Client: The target is the PTS EIIB type-1 domain of the glucose-specific PTS system EIICB component from Salmonella typhimurium.

Target sequence: SEMAPALVAAFGGKENITNLDACITRLRVSVADVAKVDQAGLKKLGAAGVVVAGSGVQAIFGTKSDNLKTEMDEYIRNS

Starting antibody Fv, numbered sequentially along its heavy (H:) and light (L:) chains: VH: QVQLVQSGAEVKKPGASVKVSCKASGYTFTDYFINWMRQAPGQGLEWMGWILPIIDLRTYADKFQGRVTFTLDTSISTAYMELSRLRSDDTAVYYCARDLGPLTFSGLGYWGQGTLVTVSS VL: DVVMTQSPLSLPVTLGQPASISCRSSQSLLEFDGFNYLHWYLQKPGQSPQLLIYLASNRASGVPDRFSGSGSGTDFTLKISRVEAEDVGVYYCMQSEDDYATFGQGTKLEIK

Here is the predicted structure of the unmutated complex.
């Protein structure tokens, strides 16, 4: 979808994403530098909330998370 | 300050349903998982599942899938657990519990007082 | 389902002595964020369970420092450095990996 580039940017760009996964409640993203993550941007993109712990960032997108992960993976691969 | 108050004890016949309430106070109700557990007399704890109100999403343990339903009334900060087609081995104390942190499942920090449900003919 | 196995299931302890409870999981509980999603609870006689340790090693608010948790991956330990009478009850480990939980069978701690 059109969201994938915006989501990747909000996590600080593809170079900042070290691992990308999803579960039924959220995107589960490991990042190199949490300070580069635009949490407000994630909420504007539709996350109900954002949780930061250690190097992990979780964006609460609910059941659409798996589709978003797939689209982000595809975008990262093609860029 | 954080408080979970459950409905009173129930006696049910096999085949009936029971609905246990869990009224929350002292925090932003929508932001935390509410988990349900049960404990049969003399037995260990069993996890039944959770509901996350902010996205109205719920998960049930496999054992209870098809018999249990979690619902909410956010206007009164209350969660409900309904268990249908009751049988005698559903006799247990049922607990609700809130997670320690918002939007995470990282430890059940606050527990209700428990609700004894007795299923007998 | 992730299977949680506690040992021992019965733990008689002399007052003032240390106690140790083991919990093993059928798969790693180490999540992407670097935390182990393993938690310990105490259920004192006649009471609701109470959280003791969360994320393997963090003491919950109000829990005495004689309680400590350790371990990573699949093997976890709860230690009580000096058992007191108020520590009597059943101890449970619980995993919450991928927002799905299972409890261990429980360990009954008694004063002998």
């Amino acid at each position: 979808s059109e969201m994938a580039p915006a989501l990747v940017a909000a996590f600080g760009g593809k170079e900042n994403i070290t691992n990308l996964d999803a579960c039924i409640t959220r995107l589960r993203v490991s990042v190199a530098d949490v300070a580069k993550v635009d949490q407000a941007g994630l909420k504007k993109l539709g996350a109900a909330g954002v949780v930061v712990a250690g190097s992990g960032v979780q964006a609460i997108f609910g059941t659409k998370s798996d589709n978003l992960k797939t689209e982000m993976d595809e975008y990262i691969r093609n860029s | 300050q954080v408080q979970l108050v459950q409905s009173g004890a129930e006696v049910k016949k096999p085949g009936a349903s029971v609905k246990v309430s869990c009224k929350a106070s002292g925090y932003t109700f929508t932001d935390y998982f509410i988990n349900w557990m049960r404990q049969a007399p003399g037995q260990g704890l069993e996890w039944m599942g959770w509901i996350l109100p902010i996205i109205d999403l719920r998960t049930y343990a496999d054992k209870f899938q098809g018999r249990v339903t979690f619902t909410l009334d956010t206007s009164i900060s209350t969660a409900y657990m309904e268990l249908s087609r009751l049988r005698s081995d559903d006799t247990a104390v049922y607990y609700c519990a809130r997670d320690l942190g918002p939007l995470t499942f990282s430890g059940l920090g606050y527990w209700g007082q428990g609700t004894l449900v007795t299923v007998s003919s | 389902d992730v299977v949680m196995t506690q040992s021992p299931l019965s733990l008689p302890v002399t007052l003032g002595q240390p106690a140790s409870i083991s919990c093993r999981s059928s798969q790693s509980l180490l999540e992407f964020d670097g935390f182990n999603y393993l938690h310990w609870y105490l259920q004192k006689p006649g009471q609701s369970p109470q959280l003791l340790i969360y994320l393997a090693s963090n003491r919950a608010s109000g829990v005495p420092d004689r309680f400590s948790g350790s371990g990573s991956g699949t093997d976890f330990t709860l230690k009580i450095s000096r058992v007191e009478a108020e520590d009597v009850g059943v101890y449970y480990c619980m995993q919450s990996e991928d927002d799905y939980a299972t409890f261990g069978q429980g360990t009954k701690l008694e004063i002998k």

Consultant: All structures and binding effects here are computed, and only experiments could confirm them.

Client: The first round changes H:leucine 103 to glutamine. What happens?

Consultant: H:Leu103, in CDR-H3, rests against the target's Gly49, Val51 and Ile60 and makes a backbone hydrogen bond to its Arg26. Predicted affinity falls sharply, so the starting design remains the template, the best design so far. The variant has no reliable pose, but a polar amide probably suits this hydrophobic patch badly.

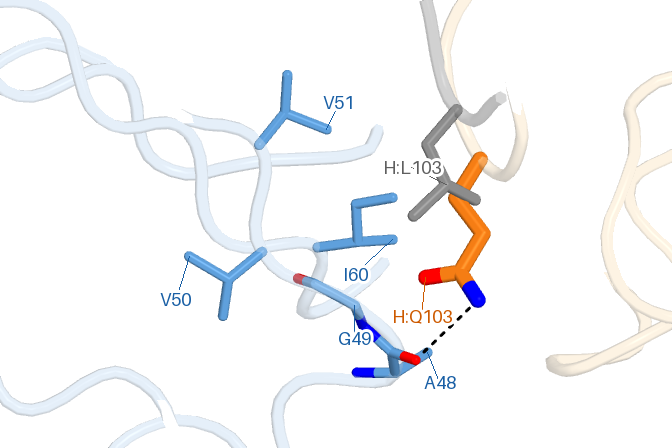
H:leucine 103 to glutamine near target Gly49, Val51 and Ile60, with the old side chain gray, the new one orange and target residues blue. Here and below, any dashes link polar atoms that lie close in one sampled model; some don't hold up in repeat predictions, and the text doesn't count them.

Client: What about L:phenylalanine 32 to leucine?

Consultant: This CDR-L1 ring lies across target Arg28, Val29, Gly56 and Gln58. The variant is a slightly poorer predicted binder. Leucine instead meets target Asn19 and makes a backbone hydrogen bond to Ser30, while several heavy-chain contacts shift. It may cover these strands less fully than the ring.

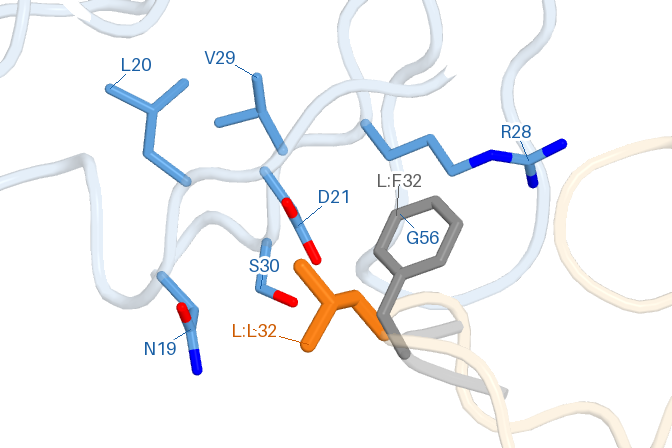
L:phenylalanine 32 to leucine, with target Asn19, Arg28, Val29, Ser30 and Gly56.

Client: And L:glutamate 31 to leucine together with L:aspartate 99 to glutamate?

Consultant: L:Glu31 forms a salt bridge with target Arg28. L:Asp99, in CDR-L3, forms one with target Arg26 and hydrogen-bonds to Thr25. Predicted affinity is about unchanged, and the template stays. L:Leu31 only grazes Arg28, while L:Glu99 keeps the aspartate's bonds, adds one to the Thr25 backbone and sits against target Cys23 and Thr25. A loss and a gain may cancel.

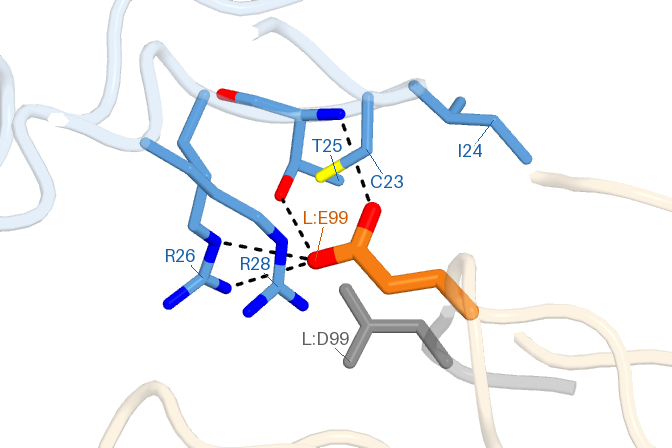
L:aspartate 99 to glutamate, with target Cys23, Thr25 and Arg26.

Client: Next come H:leucine 103 to glycine and L:glutamate 31 to tyrosine.

Consultant: The leucine covers the target's Gly49, Val51 and Ile60, and the glutamate pairs with its Arg28. Together the changes are predicted to destabilize the complex severely, and no dependable pose emerges. Glycine would leave the hydrophobic patch bare and tyrosine would forfeit the salt bridge, but their effects cannot be separated.

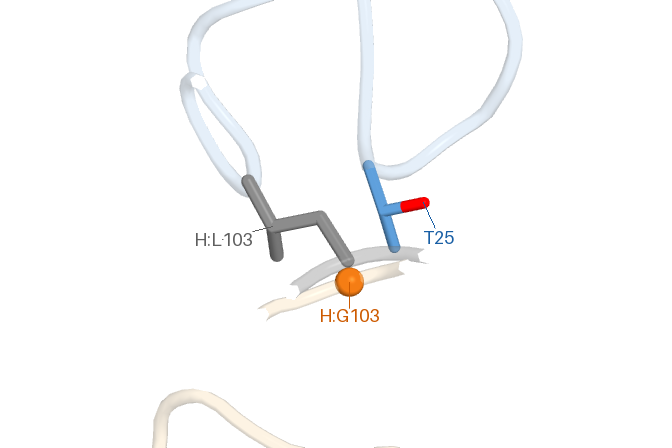
H:leucine 103 to glycine, with target Thr25 and the old binder laid onto the new pose.

Client: How does L:aspartate 99 to leucine fare?

Consultant: The aspartate bonds to target Thr25 and Arg26. This is a far poorer predicted binder, whose placement is uncertain. Leucine has a similar shape but offers neither charge nor side-chain hydrogen bonds, which suggests that the carboxylate is what matters here.

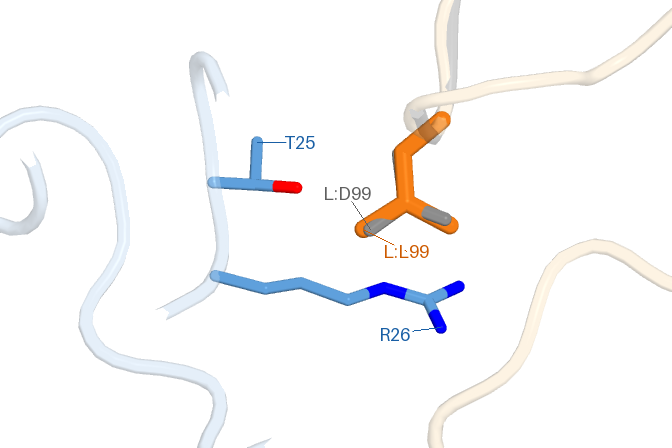
L:aspartate 99 to leucine, with target Thr25 and Arg26 and the old binder laid onto the new pose.

Client: What of L:asparagine 36 to aspartate with L:aspartate 98 to asparagine?

Consultant: L:Asn36 has no consistent target contact, and L:Asp98 forms a salt bridge with target Arg28. Predicted affinity holds about level, so neither change is kept. L:Asp36 stays out of contact and L:Asn98 hardly reaches Arg28, but L:Asp99 now pairs with that arginine, perhaps making up for the loss.

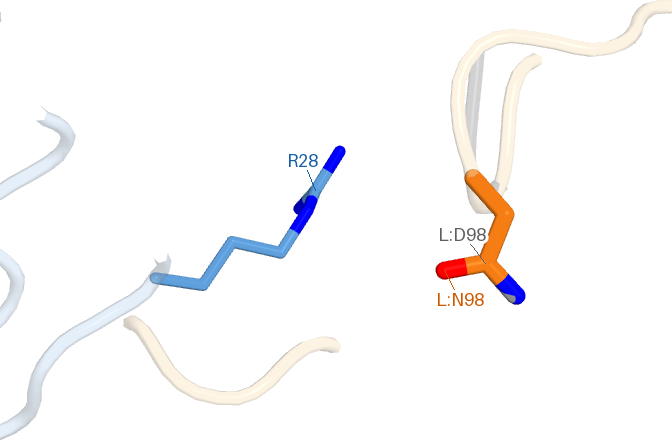
L:aspartate 98 to asparagine, with target Arg28.

Client: Suppose the change is H:tryptophan 50 to tyrosine.

Consultant: H:Trp50, in CDR-H2, presses against Ile24 and Thr25 in a target loop. The change is expected to hurt badly. Without a trustworthy pose the reason is tentative, but the smaller, more polar ring may fail to replace the broad indole surface.

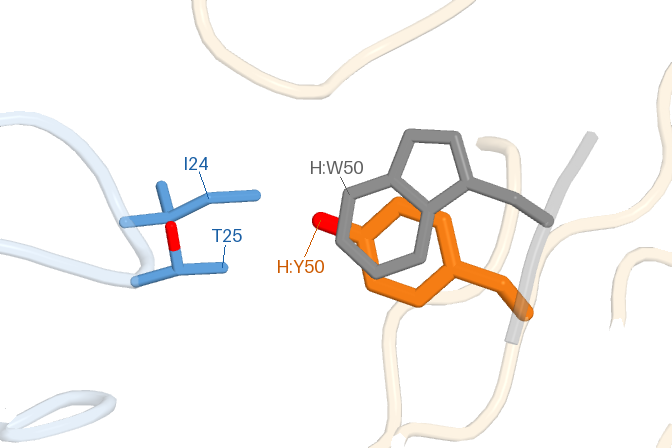
H:tryptophan 50 to tyrosine, with target Ile24 and Thr25.

Client: What does L:aspartate 99 to glutamate do by itself?

Consultant: The aspartate's partners are again target Thr25 and Arg26. Predicted affinity rises slightly, and this variant becomes the template. L:Glu99 keeps the hydrogen bond and salt bridge and also nestles against target Cys23 and Thr25, although H:Leu103 loses touch with target Ile60. The extra methylene probably adds packing while preserving the charge.

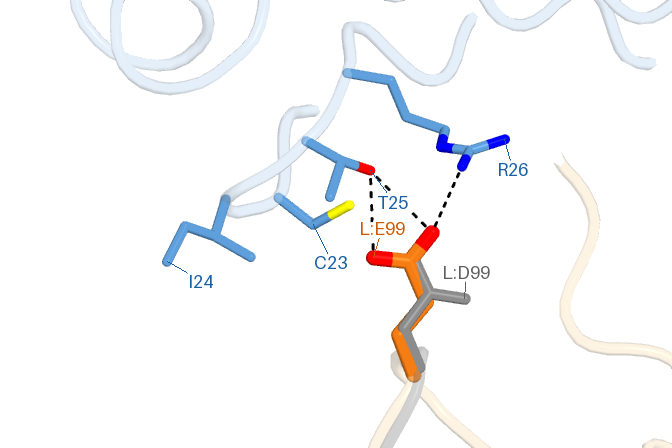
L:aspartate 99 to glutamate, with target Cys23, Ile24, Thr25 and Arg26.

Client: On that template, what about L:glutamate 31 to leucine and L:tyrosine 100 to leucine?

Consultant: L:Glu31 pairs with target Arg28, while L:Tyr100, in CDR-L3, makes no lasting contact. The result is a better predicted binder, and both changes are carried forward. L:Leu31 gives up the salt bridge, but L:Leu100 packs against target Ile24. L:Glu99 gains hydrogen bonds to the backbone of target Ile24 and Thr25, and H:Leu103 recovers target Ile60. Since L:Leu31 with L:Glu99 brings no gain in the third round, the new hydrophobic contact of L:Leu100 is the likelier cause.

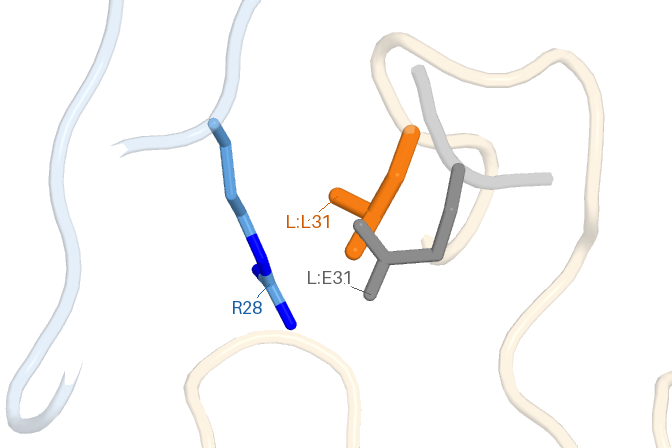
L:glutamate 31 to leucine, with target Arg28.

Client: The next round pairs H:serine 106 to glutamate with H:leucine 108 to phenylalanine.

Consultant: Neither CDR-H3 residue has steady contact with the target. The pair is predicted to stabilize the complex, and both join the template. The new side chains make no steady contact either, so the contacts do not explain the gain. An effect on loop shape is possible, but neither change can be credited individually.

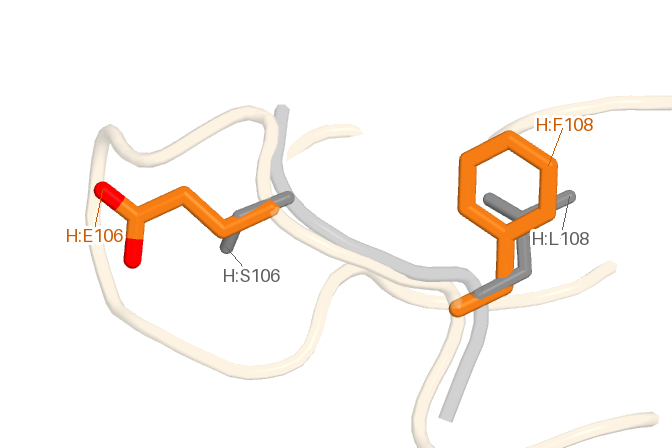
H:serine 106 to glutamate and H:leucine 108 to phenylalanine, with no target residue close enough to draw.

Client: And taking L:glutamate 99 back to aspartate?

Consultant: The glutamate engages the target from Cys23 through Arg26. Predicted affinity scarcely moves, and glutamate stays. Aspartate loses the bonds to the target backbone but pairs with both Arg26 and Arg28, and L:Asp98 also gains a salt bridge to Arg28. These gains may compensate, so either acid seems to serve in this setting.

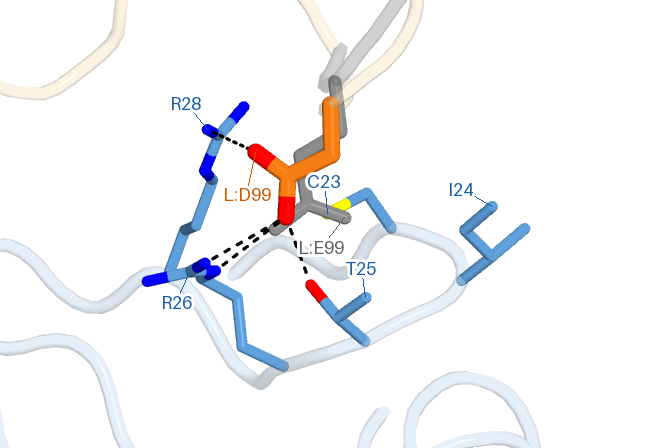
L:glutamate 99 to aspartate, with target Cys23, Thr25, Arg26 and Arg28.

Client: What follows from L:tyrosine 37 to tryptophan?

Consultant: This CDR-L1 tyrosine just brushes target Arg28 and Gln58. Predicted affinity falls steeply. Tryptophan leans on Arg28, and L:Phe32 loses the backbone hydrogen bond it makes to target Ser30 in the template. The larger ring may crowd the loop, though these small contact differences hardly account for so large a drop.

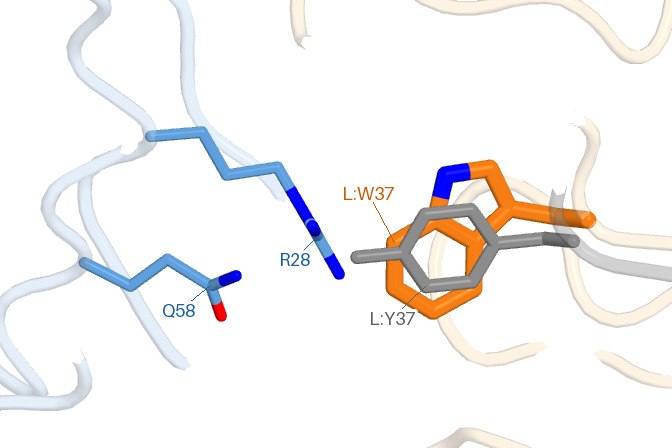
L:tyrosine 37 to tryptophan, with target Arg28 and Gln58.

Client: How about H:leucine 103 to threonine?

Consultant: In this template the leucine touches target Gly49 and Ile60 and keeps its backbone bond to Arg26. Threonine makes a much poorer predicted binder, with no well-defined pose. As with glutamine and glycine, the likely problem is the loss of a sizeable nonpolar side chain over that patch.

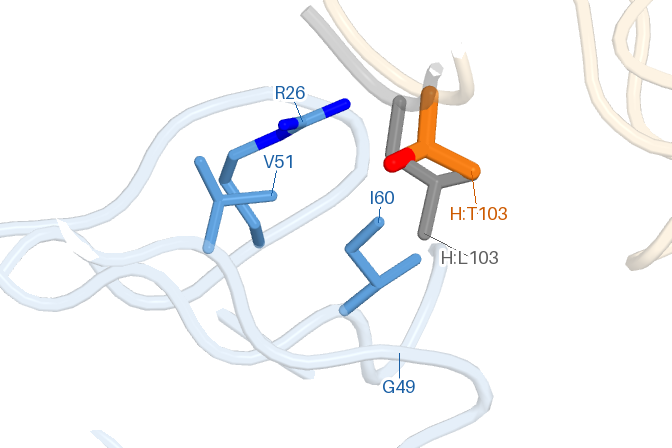
H:leucine 103 to threonine, with target Arg26, Gly49, Val51 and Ile60.

Client: What does L:aspartate 33 to lysine do?

Consultant: The aspartate, in CDR-L1, skims target Ser30, Ala53, Ser55, Gly56 and Gln58. Reversing its charge is expected neither to help nor to hurt, and the template stands. Lysine hydrogen-bonds to Ser55 and lies along Ser55 and Gly56, but L:Phe32 loses its bond to Ser30 and L:Phe35 leaves Ala53. It looks like an even trade.

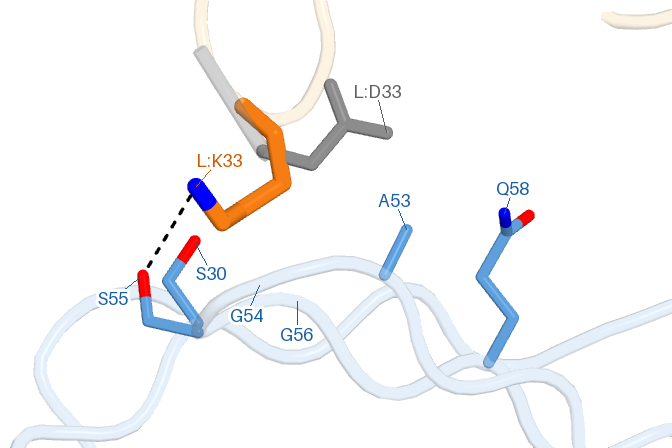
L:aspartate 33 to lysine, with target Ser30, Ala53, Ser55 and Gly56.

Client: And H:phenylalanine 33 to tyrosine?

Consultant: This CDR-H1 ring sits against target Thr25. The variant is an about equal predicted binder and is not adopted. Tyrosine hydrogen-bonds to target Thr25 and Arg26, but those bonds may only repay the cost of taking its hydroxyl out of water.

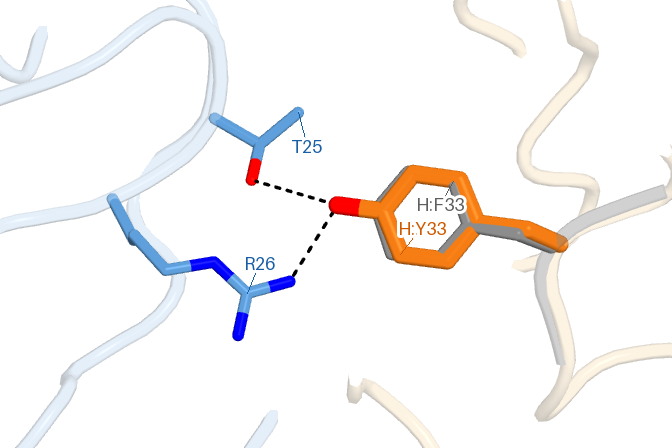
H:phenylalanine 33 to tyrosine, with target Thr25 and Arg26.

Client: Next are H:glycine 101 to isoleucine and L:aspartate 33 to glycine.

Consultant: H:Gly101, in CDR-H3, has no regular target partner, and L:Asp33 makes only glancing contacts around target Ser55. Predicted affinity stays much the same, as does the template. Neither new residue engages the target. Elsewhere H:Leu52 and H:Ile54 each gain a contact while H:Leu103 and L:Phe32 each lose one, perhaps balancing out.

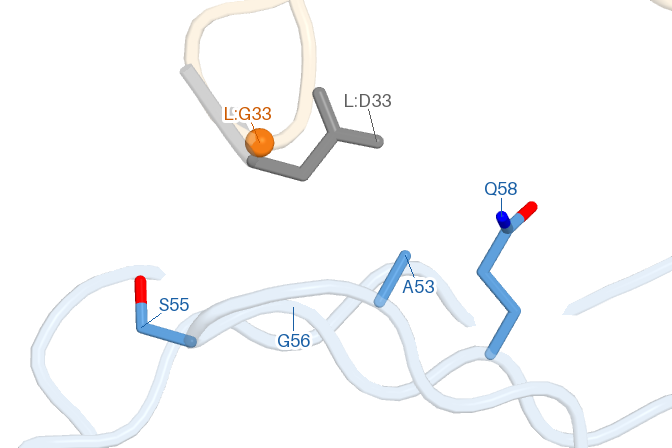
L:aspartate 33 to glycine, with target Ala53, Ser55, Gly56 and Gln58.

Client: What about L:leucine 31 to glutamate with L:phenylalanine 35 to asparagine?

Consultant: L:Leu31 lightly touches target Arg28, and L:Phe35, also in CDR-L1, rests on target Ala53. The pair is predicted to destabilize the complex greatly. L:Glu31 does not recover its original salt bridge and instead lies near the target's negatively charged Asp21, while L:Asn35 makes no steady contact. Charge repulsion is plausible, although this round alone cannot assign the blame.

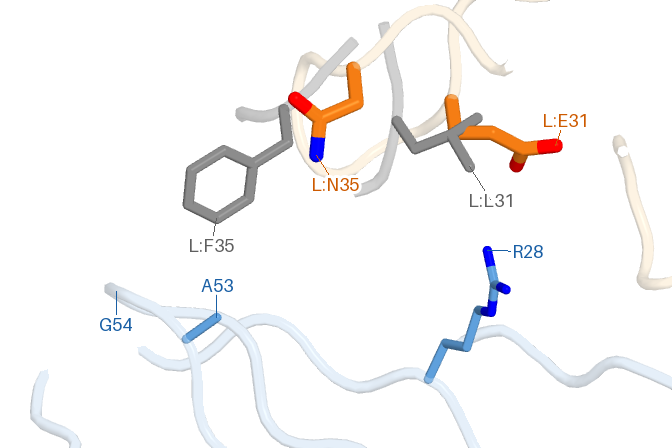
L:leucine 31 to glutamate and L:phenylalanine 35 to asparagine, with target Arg28, Ala53 and Gly54.

Client: And L:leucine 31 to glutamate with L:phenylalanine 32 to glutamate?

Consultant: The leucine grazes target Arg28, while the phenylalanine spans Arg28, Val29, Gly56 and Gln58 and has a backbone bond to Ser30. This combination is expected to hurt. L:Glu31 finds no stable partner, and L:Glu32 only hydrogen-bonds to target Asn19. Losing the ring's packing probably contributes, and neither acid pairs with the arginine in return.

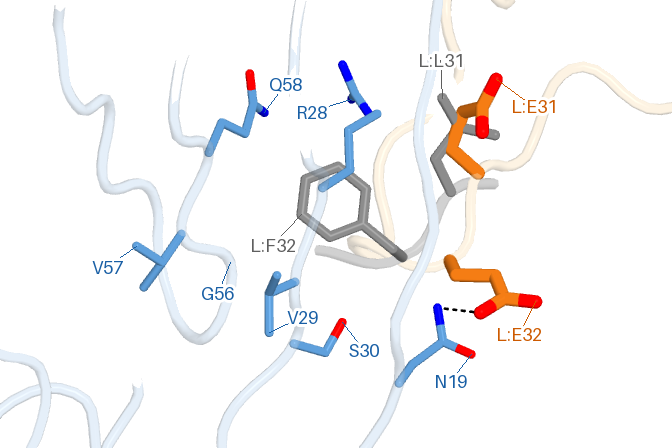
L:leucine 31 to glutamate and L:phenylalanine 32 to glutamate, with target Asn19, Arg28, Ser30 and Gln58.

Client: What does L:phenylalanine 35 to asparagine do alone?

Consultant: The ring's partner is target Ala53. Predicted affinity is essentially unchanged, and the template is retained. Asparagine gives up that contact, while H:Leu52 reaches target Thr25 and H:Leu103 reaches target Val51. The ring seems dispensable, which points to L:Glu31, alone or in combination, as the source of the large loss two rounds earlier.

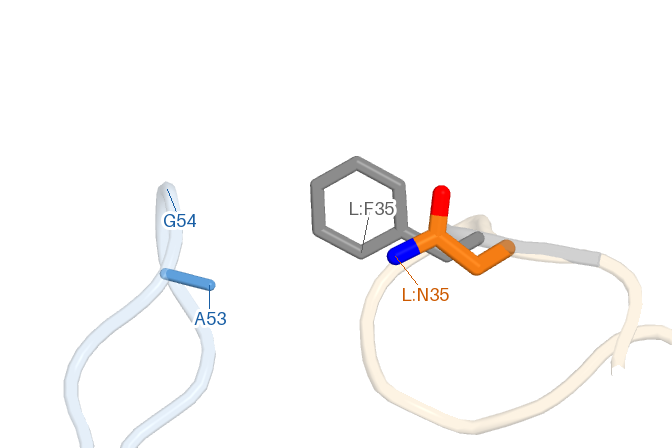
L:phenylalanine 35 to asparagine, with target Ala53 and Gly54.

Client: Which design comes out best overall?

Consultant: The template from the tenth round, a far better predicted binder than the starting design, with a confidently modelled interface. It carries H:serine 106 to glutamate, H:leucine 108 to phenylalanine, L:glutamate 31 to leucine, L:aspartate 99 to glutamate and L:tyrosine 100 to leucine.

Final sequence: VH: QVQLVQSGAEVKKPGASVKVSCKASGYTFTDYFINWMRQAPGQGLEWMGWILPIIDLRTYADKFQGRVTFTLDTSISTAYMELSRLRSDDTAVYYCARDLGPLTFEGFGYWGQGTLVTVSS VL: DVVMTQSPLSLPVTLGQPASISCRSSQSLLLFDGFNYLHWYLQKPGQSPQLLIYLASNRASGVPDRFSGSGSGTDFTLKISRVEAEDVGVYYCMQSEDELATFGQGTKLEIK

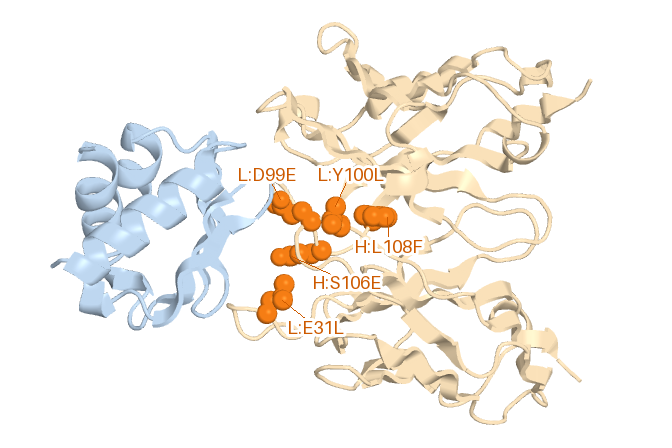
The whole final complex, with the target pale blue, the binder pale orange and the side chains that differ from the start as orange spheres.

Client: So what does this target want from a binder?

Consultant: The predictions favor an acid at L:99 facing target Thr25 and Arg26, with glutamate slightly ahead of aspartate in one setting and level in another. Around it they favor nonpolar packing: leucine at H:103 over target Gly49 and Ile60, tryptophan at H:50 on target Ile24 and Thr25, probably leucine at L:100 against Ile24, and, more mildly, phenylalanine at L:32 across target Arg28 and Gln58. H:Glu106 and H:Phe108 are favored as a pair, for reasons the contacts do not show.

They disfavor small or polar residues at H:103, tyrosine at H:50, leucine in place of the L:99 acid and tryptophan at L:37. Once the other changes are in, restoring glutamate at L:31 also appears harmful, despite its salt bridge in the starting design. L:33 and L:35 look tolerant, and extra hydrogen bonds from H:33 or L:33 bring no predicted gain.